The target is an ABM domain-containing protein from Alphaproteobacteria, possibly a single domain of it.

Target sequence: MYAVVYQFKFPSISEAKVAAGFCSESLGGKISEYDFLGLNILISKNGDLNINVKFEDANSLKKFEGDSEKLFNDLRNSFVFKETKFAGVYAYSFEKEAIATEIKLSGPAYVKNN

Starting antibody Fv, with heavy and light chains each numbered sequentially: VH: QVQLQESGPGLVKPSETLSLTCTVSGFSRSFYVGHWVRQAPGKGLEWLGVIYTFGDADYNTPFTSRLTISVDTSKNQFSLKLSSVTAADTAVYYCARYGLPRDIHWGQGTLVTVSS VL: EIVLTQSPDFQSVTPKEKVTITCRASQSVDKILHWYQQKPDQSPKLLIKHASKLMSGIPSRFSGSGSGTDFTLTINSLEAEDAATYYCQQFYTTHQTFGQGTKLEIK

Predicted complex (target, then binder):
Amino acid sequence: MYAVVYQFKFPSISEAKVAAGFCSESLGGKISEYDFLGLNILISKNGDLNINVKFEDANSLKKFEGDSEKLFNDLRNSFVFKETKFAGVYAYSFEKEAIATEIKLSGPAYVKNN
Amino acid sequence: QVQLQESGPGLVKPSETLSLTCTVSGFSRSFYVGHWVRQAPGKGLEWLGVIYTFGDADYNTPFTSRLTISVDTSKNQFSLKLSSVTAADTAVYYCARYGLPRDIHWGQGTLVTVSS
Amino acid sequence: EIVLTQSPDFQSVTPKEKVTITCRASQSVDKILHWYQQKPDQSPKLLIKHASKLMSGIPSRFSGSGSGTDFTLTINSLEAEDAATYYCQQFYTTHQTFGQGTKLEIK
Repeated sequence: MYAVVYQFKFPSISEAKVAAGFCSESLGGKISEYDFLGLNILISKNGDLNINVKFEDANSLKKFEGDSEKLFNDLRNSFVFKETKFAGVYAYSFEKEAIATEIKLSGPAYVKNN
Repeated sequence: QVQLQESGPGLVKPSETLSLTCTVSGFSRSFYVGHWVRQAPGKGLEWLGVIYTFGDADYNTPFTSRLTISVDTSKNQFSLKLSSVTAADTAVYYCARYGLPRDIHWGQGTLVTVSS
Repeated sequence: EIVLTQSPDFQSVTPKEKVTITCRASQSVDKILHWYQQKPDQSPKLLIKHASKLMSGIPSRFSGSGSGTDFTLTINSLEAEDAATYYCQQFYTTHQTFGQGTKLEIK
């Protein structure tokens, strides 16, 4: 089981929230096309955006990496951030049974910044 | 080319609810992050709030108790409702949209007058 | 709330002069500071994004600089069509704010 992990550091949470919305919709629309085993998108109050995409095999991961460059070029043209990326093999994985969860990007505890 | 159009009543009575809709047209949209901004006659720009792709919103602090922003993605629209209006809410109301790649598009604005 | 204070509030200027408008933030907004131009009866127009990135189609006589709390919009060799009100805007926080505006008139 394989993943590619994208990490972005934005100057603030406000631009990270806009970028997270874009990534969620764009990558959510690709789940069937690339047969993702998992997709997780996280943001932090410090402006971090993390995207983890899980695949059954390395060939699916490599195909997605090649095809996804346009999406990430659109991000690079739209925002200011530092980015890192790596692909790897899971050494350990645990998830509870599938629970449908809505993402709340403006949650009260750590996202509000006024 | 993306275009935004504000629509709604130009005259609203005090204590009633001001309701505006922003209709987005053009080529296929990638994402829908919508803003409402207003400008009282002879005054500066005042940000009201934003709505994000998942229906989350952030509001300017003075408006949190009486402002609601919503989105209807099936109609490519986002809307503003401002309750309990007074003459101080008389302004030109603009909608604006951030799209990718990195462009902001503004509506032409609509004057809303709050008068008895 | 982050307050943006512009200076001057108003300036009457001669064509071809250099014009400088400043924007001071009450706390750091990093580079997440934008400049808008608004002509009478028109929507705001984005000139500069992220303090210094000139938007496509904006004349090269416009430039921006700064980071943190102090920002500058510069118009080199003012043209008659540059008569407008200019606003700085921050989106560093989820609560956006605008400066009070700077009105430029041609003398």

Every structure and binding outcome here is predicted by computation, and none has been measured.

What happens with heavy L100->I and light F91->T together?

The modelled interaction stays about the same, so the starting design remains the incumbent, the best so far, on which each new design is built and against which it is judged. In CDR-H3, isoleucine rests against target F22 as leucine does. In CDR-L3, phenylalanine touches target S14 and V18 and makes a backbone hydrogen bond to S14, whereas threonine only grazes that area. The pose shifts and light T94 also leaves target S14. The contacts do not explain why these losses cost so little.

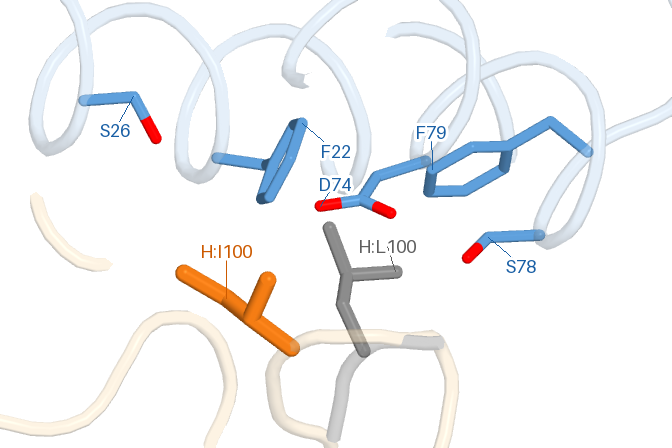
Heavy L100->I is shown near target F22, D74 and F79, with the old side chain gray, the new one orange and target residues blue. Only one of the repeated predictions is pictured each time, with dashes for its possible hydrogen bonds; the text goes by what most predictions agree on, which may be fewer bonds.

How does the design with light D30->L and light T93->Q fare?

Its modelled interaction is weaker, and neither substitution is kept. Aspartate in CDR-L1 lies against target P11, which leucine hardly reaches, while light position 93 only brushes target S14 with either residue. The binder shifts, bringing heavy L100 onto target F79. Looser contact at target P11 may contribute to the decline, but the effects of the two substitutions cannot be separated.

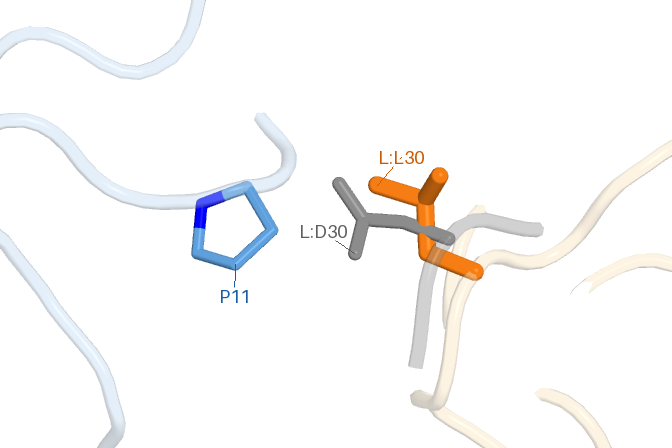
Light D30->L is shown beside target P11.

What does heavy F31->Y do?

It leaves the modelled interaction essentially unchanged, and the incumbent stands. Phenylalanine at this CDR-H1 position only skims target E25. In a shifted pose, tyrosine lies along target G21, F22 and E25. An aromatic ring can evidently fit against this helical surface, although the wider contact brings no clear predicted benefit.

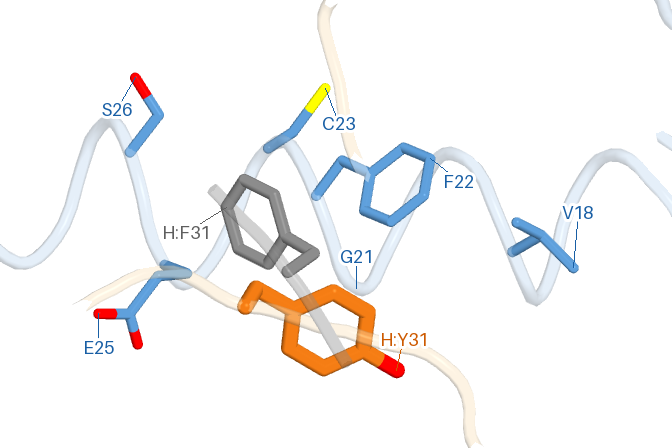
Heavy F31->Y appears with target G21, F22, E25 and their neighbors.

What about heavy Y52->D?

The modelled interaction gets much weaker, so the tyrosine stays. Its ring, in CDR-H2, sits against target K17 and V18. With aspartate there is no reliable pose from which to read new contacts. A short, charged side chain is probably a poor replacement for a ring that can cover valine and the hydrocarbon part of lysine, even with the lysine's positive charge nearby.

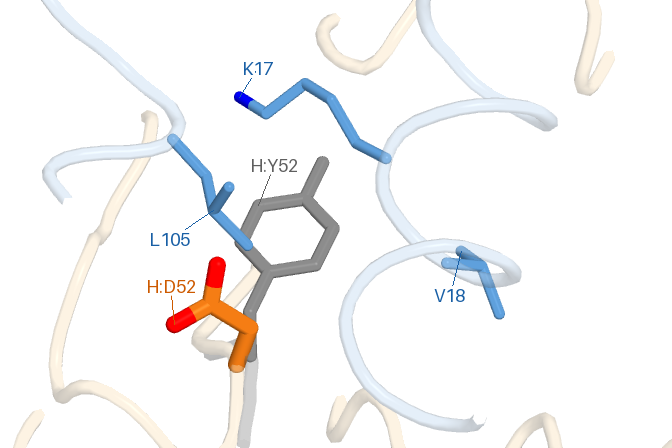
Heavy Y52->D is overlaid on the earlier design's pose, near target K17, V18 and L105.

What comes of pairing heavy P101->Q with light Y92->T?

The result is a far weaker modelled interaction, and both are discarded. Heavy P101 in CDR-H3 has only marginal contact with target S78. Light Y92 in CDR-L3 lies against target P11 and S12, with backbone hydrogen bonds to S12 and S14. The new design cannot be placed with confidence. Losing the ring, losing proline's restraint on its loop, or both could be responsible.

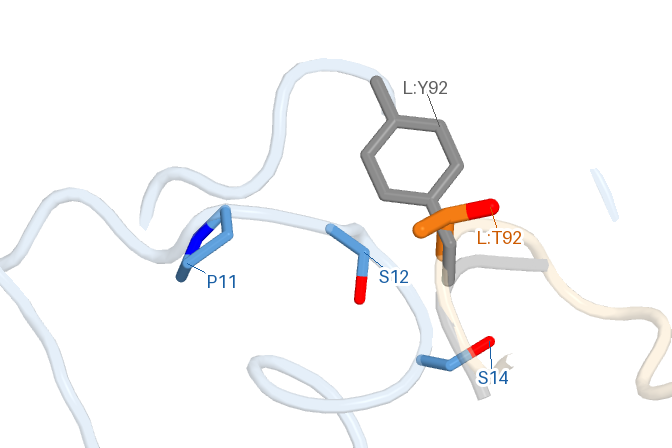
Light Y92->T is drawn with target P11, S12 and S14.

How does light T94->E compare with the incumbent?

The modelled interaction holds about level, and threonine is retained. In CDR-L3 it rests on target S14. Glutamate instead touches target I13, makes a backbone hydrogen bond to S14 and forms a salt bridge with K17. The cost of stripping water from the charged groups may offset what the new pairing offers.

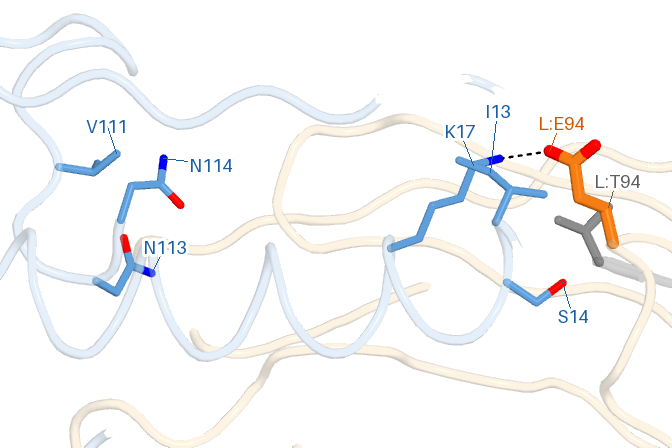
Light T94->E is shown among target I13, S14, K17 and V111.

And light Y92->S on its own?

This weakens the modelled interaction and is not adopted. Tyrosine's contacts with target P11, S12 and S14 give way to an uncertain pose. Serine still has a backbone capable of hydrogen bonding, so the ring probably matters, whether by covering target P11 or by holding the loop in place. That reading also fits the earlier design with threonine here.

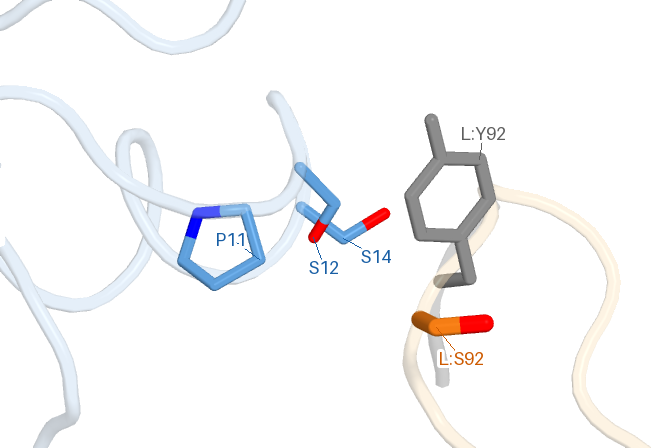
Light Y92->S appears beside target P11, S12 and S14.

What is the effect of light D30->Y?

There is little change in the modelled interaction, and the starting design is still the incumbent. Tyrosine lies against target P11 just as aspartate does, while a shift in pose brings heavy F54 onto target G21. Light position 30 therefore seems not to require a negative charge.

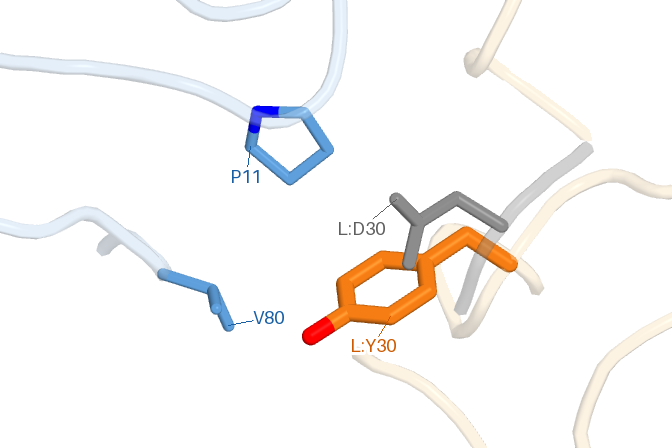
Light D30->Y is drawn near target P11 and V80.

What follows from heavy R102->Y?

The modelled interaction gets stronger, and this design becomes the incumbent. Arginine in CDR-H3 leans on target N77 and S78. Tyrosine keeps the contact with target S78 and adds a backbone hydrogen bond to it. The pose shifts too, giving heavy F31 a backbone hydrogen bond to target E25. The stiffer, uncharged side chain may seat the loop more favorably at this helix end, with effects that reach CDR-H1.

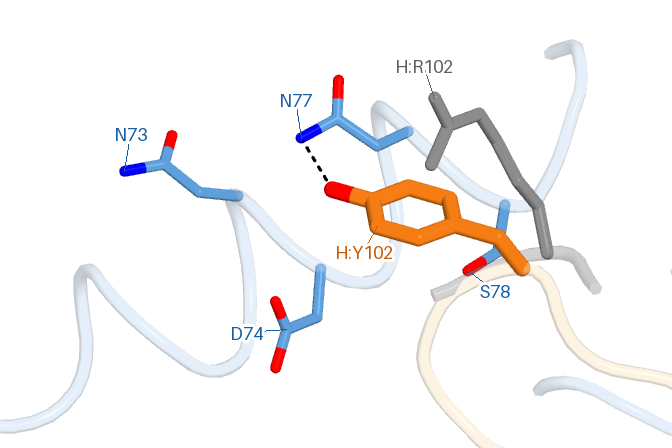
Heavy R102->Y is shown with target N73, D74, N77 and S78.

How does heavy Y98->R turn out?

It makes the modelled interaction weaker and is dropped. Tyrosine in CDR-H3 only grazes target V18 and F22, whereas arginine contacts V18 and F79 and forms a salt bridge with E15. However, light H50 loses its hydrogen bond and packing with target E15 while gaining contact with S78, and heavy F31 loses its bond to target E25. Arginine appears to compete for a glutamate that already has a partner.

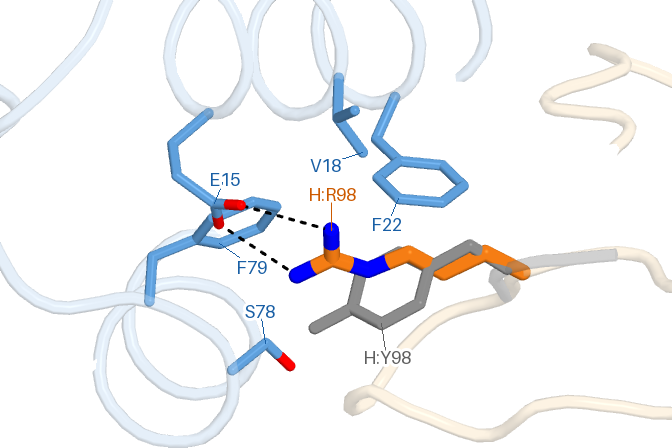
Heavy Y98->R appears among target E15, V18, F22 and F79.

What if heavy F54->Y is combined with light T93->S?

A stronger modelled interaction results, and both join heavy Y102 in the incumbent. Either ring at the CDR-H2 position rests on target G21, where the absence of a side chain leaves room for a flat group. Light S93 gives up threonine's backbone hydrogen bond to target S14 and scarcely touches it. The pose shifts, and heavy F31 gains contact with target G21. That adjustment may be the benefit, but neither substitution can be credited alone.

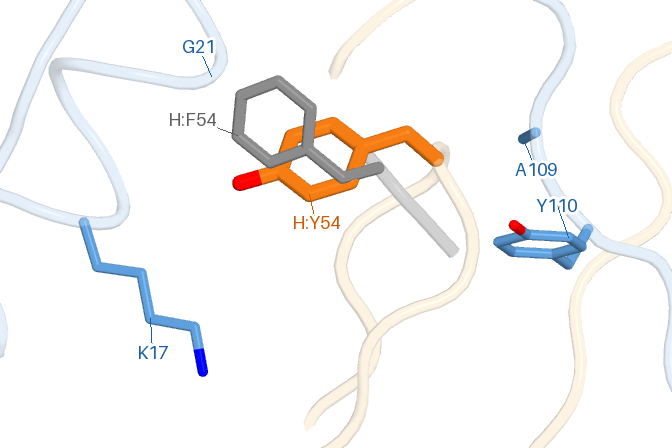
Heavy F54->Y is shown near target K17, G21 and Y110, with the old binder overlaid on the new pose.

Where does light F91->P lead?

To a weaker modelled interaction, so phenylalanine stays. Proline preserves the backbone hydrogen bond to target S14 but loses the ring's contacts with E15 and V18. Heavy F31 also lets go of target E25, and light I32 of target V80, although heavy Y54 reaches target A20. Since threonine here is tolerated in an earlier paired design, proline's constraint on the backbone may matter more than the missing ring.

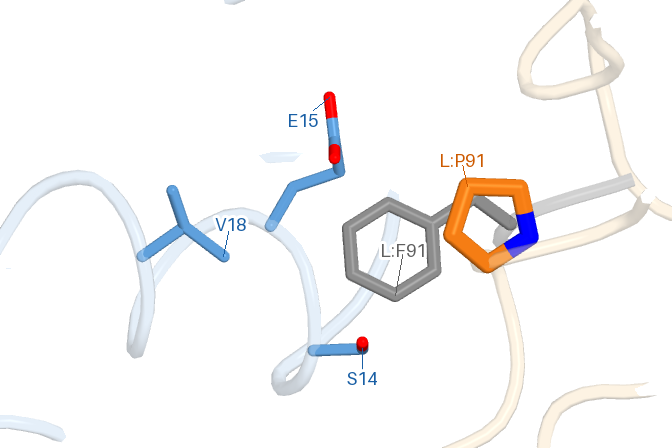
Light F91->P is drawn with target S14, E15 and V18.

What do heavy Y98->L and light I32->V do together?

They strengthen the modelled interaction, and both are carried forward. Heavy Y98 lies against target V18 in the preceding incumbent, while leucine only brushes V18 and F22. In CDR-L1, valine keeps isoleucine's contacts with target P11 and E15 but not V80. Heavy Y102 gains target F79, while heavy Y52 loses target V18 and light H50 stops packing against target E15 and F79. Smaller side chains might relieve crowding, but these contacts do not readily explain the gain or show which substitution supplies it.

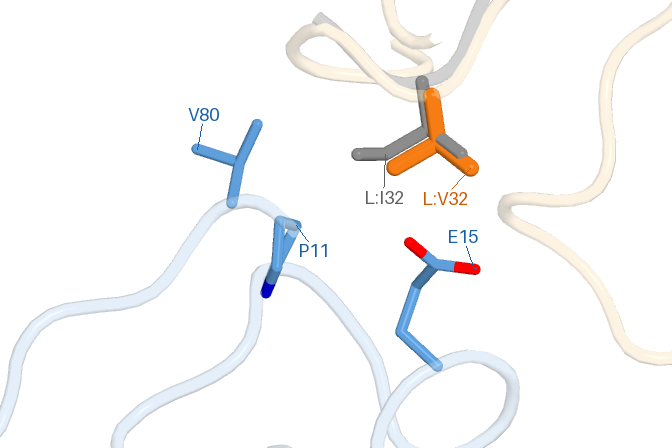
Light I32->V appears beside target P11, E15 and V80.

How do heavy F31->I and heavy G99->V fare as a pair?

The modelled interaction weakens, leaving the incumbent in place. Heavy F31 by now spans target G21, F22 and E25, whereas isoleucine finds no consistent contact. Heavy position 99, in CDR-H3, only skims target F22 either way. As the pose moves, heavy Y32 meets target F22 and E25, heavy V33 meets target F22, and light H50 leaves target V80. The branched side chain may be unable to replace a flat ring, though replacing glycine could also strain its loop.

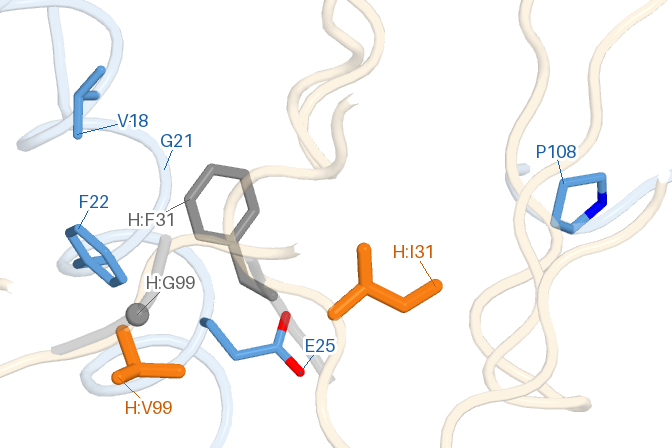
Heavy F31->I and heavy G99->V are shown with target V18, G21, F22 and E25.

What about heavy Y52->P with heavy P101->D?

This design has a much weaker modelled interaction and is set aside. In the incumbent, heavy Y52 rests against target K17, and heavy P101 lightly touches target D74 and S78. No dependable pose emerges after the substitutions. Removing the tyrosine is a plausible cause, given the result for heavy Y52->D, but the new aspartate could also be repelled by target D74.

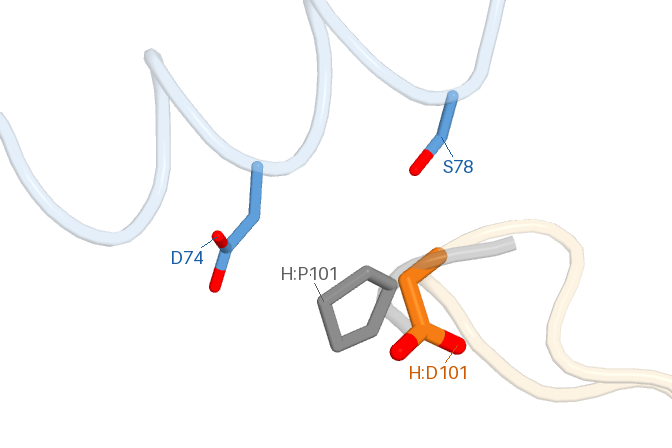
Heavy P101->D is overlaid on the earlier design's pose, beside target D74 and S78.

What does heavy V33->M bring?

The modelled interaction gets weaker, and valine is kept. Both side chains reach target V18 from CDR-H1, but with methionine the pose shifts. Heavy S30 loses a hydrogen bond to target E25, and heavy F31 comes away from target G21 and F22. New contacts from heavy Y32 to target F22 and E25, and from heavy Y54 to target A20, do not compensate. The longer side chain probably displaces its neighbors.

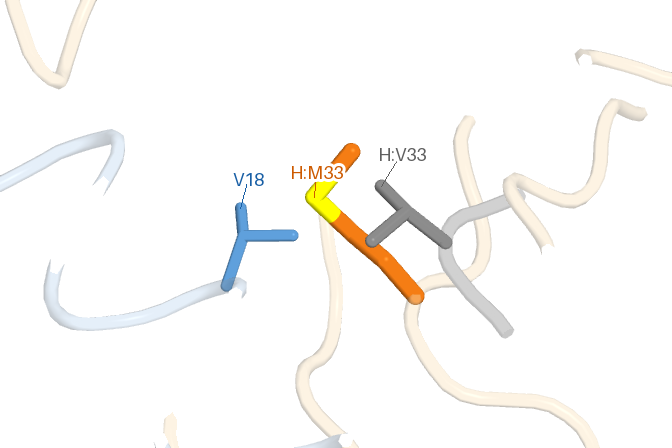
Heavy V33->M is drawn next to target V18.

What happens when heavy S30->Y accompanies heavy F31->Q?

The modelled interaction comes out weaker, so the incumbent holds. Serine hydrogen-bonds to target E25, while tyrosine merely grazes target F22 and S26. Glutamine makes no lasting contact where phenylalanine covers target G21, F22 and E25. In the shifted pose, heavy V33 trades target V18 for F22, heavy Y52 regains target V18, and heavy T53 bonds to the backbone of target G21. CDR-H1 seems to lose both polar and nonpolar anchoring, with each substitution's share unknown.

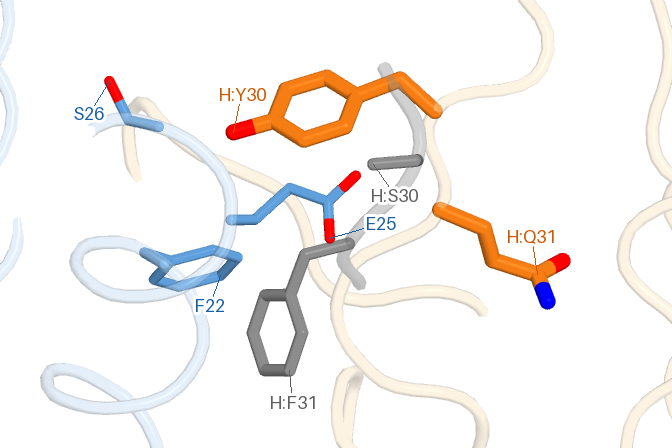
Heavy S30->Y and heavy F31->Q appear near target F22, E25 and S26, with the old binder overlaid on the new pose.

How does heavy F31->R with heavy Y102->L compare?

It gives a weaker modelled interaction, and neither substitution is taken up. Arginine contacts target E25 and makes a backbone hydrogen bond to it, but leaves G21 and F22. Leucine retains the bond and packing at target S78 but not the contact with F79. Heavy S30 loses a hydrogen bond to target E25, and heavy D56 its salt bridge with target K17, while heavy Y52, T53 and P101 gain target V18, G21 and D74, respectively. The loss of either ring could account for the decline.

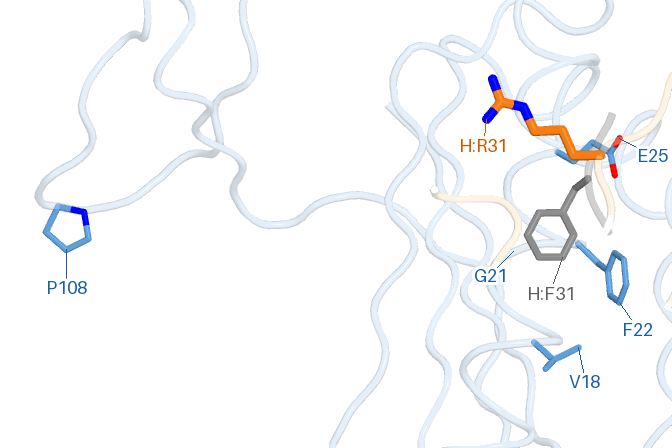
Heavy F31->R is shown among target V18, G21, F22 and E25.

Which design is best overall?

It carries heavy F54->Y, Y98->L and R102->Y with light I32->V and T93->S. Its modelled interaction is much stronger than that of the starting design, and its interface is predicted with confidence.

Its sequence is: VH: QVQLQESGPGLVKPSETLSLTCTVSGFSRSFYVGHWVRQAPGKGLEWLGVIYTYGDADYNTPFTSRLTISVDTSKNQFSLKLSSVTAADTAVYYCARLGLPYDIHWGQGTLVTVSS VL: EIVLTQSPDFQSVTPKEKVTITCRASQSVDKVLHWYQQKPDQSPKLLIKHASKLMSGIPSRFSGSGSGTDFTLTINSLEAEDAATYYCQQFYSTHQTFGQGTKLEIK

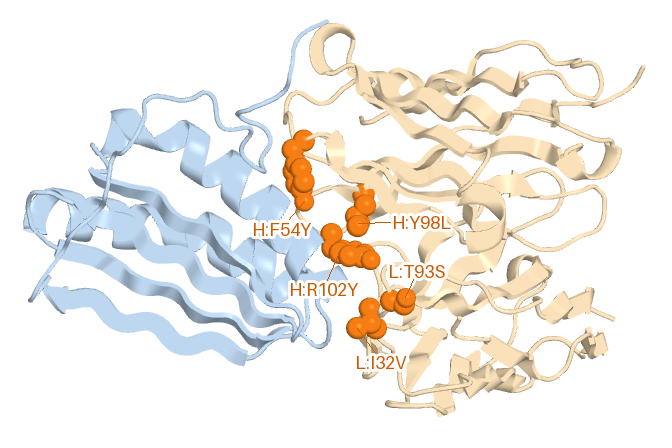
The whole final complex is shown with the target pale blue, the binder pale orange and the side chains that differ from the start as orange spheres.

What does this target want from a binder?

The predictions favor aromatic rings along the helix running through target K17 to E25: heavy Y52 against target K17, heavy Y54 over target G21, and heavy F31 across target G21, F22 and E25. Compact heavy V33 and the ring of light F91 meet target V18, and aliphatic heavy L100 spans target F22, D74 and L75. Polar partners surround these contacts, with heavy D56 and D58 at target K17, heavy R29 and S30 at target E25, and light H50 at target E15. Tyrosine is also favored at heavy 102, by target S78 and F79, and at light 92, by target P11 and S12. The smaller heavy L98 and light V32 are supported only as a pair, as are heavy Y54 and light S93.

The predictions argue against removing the rings at heavy 52 and light 92, and probably at heavy 31, where the unfavorable designs all carry a second substitution. They also disfavor methionine at heavy 33, arginine at heavy 98 and proline at light 91. An added salt bridge or a wider contact does not by itself improve predicted binding, so each needs weighing against the contacts it disturbs.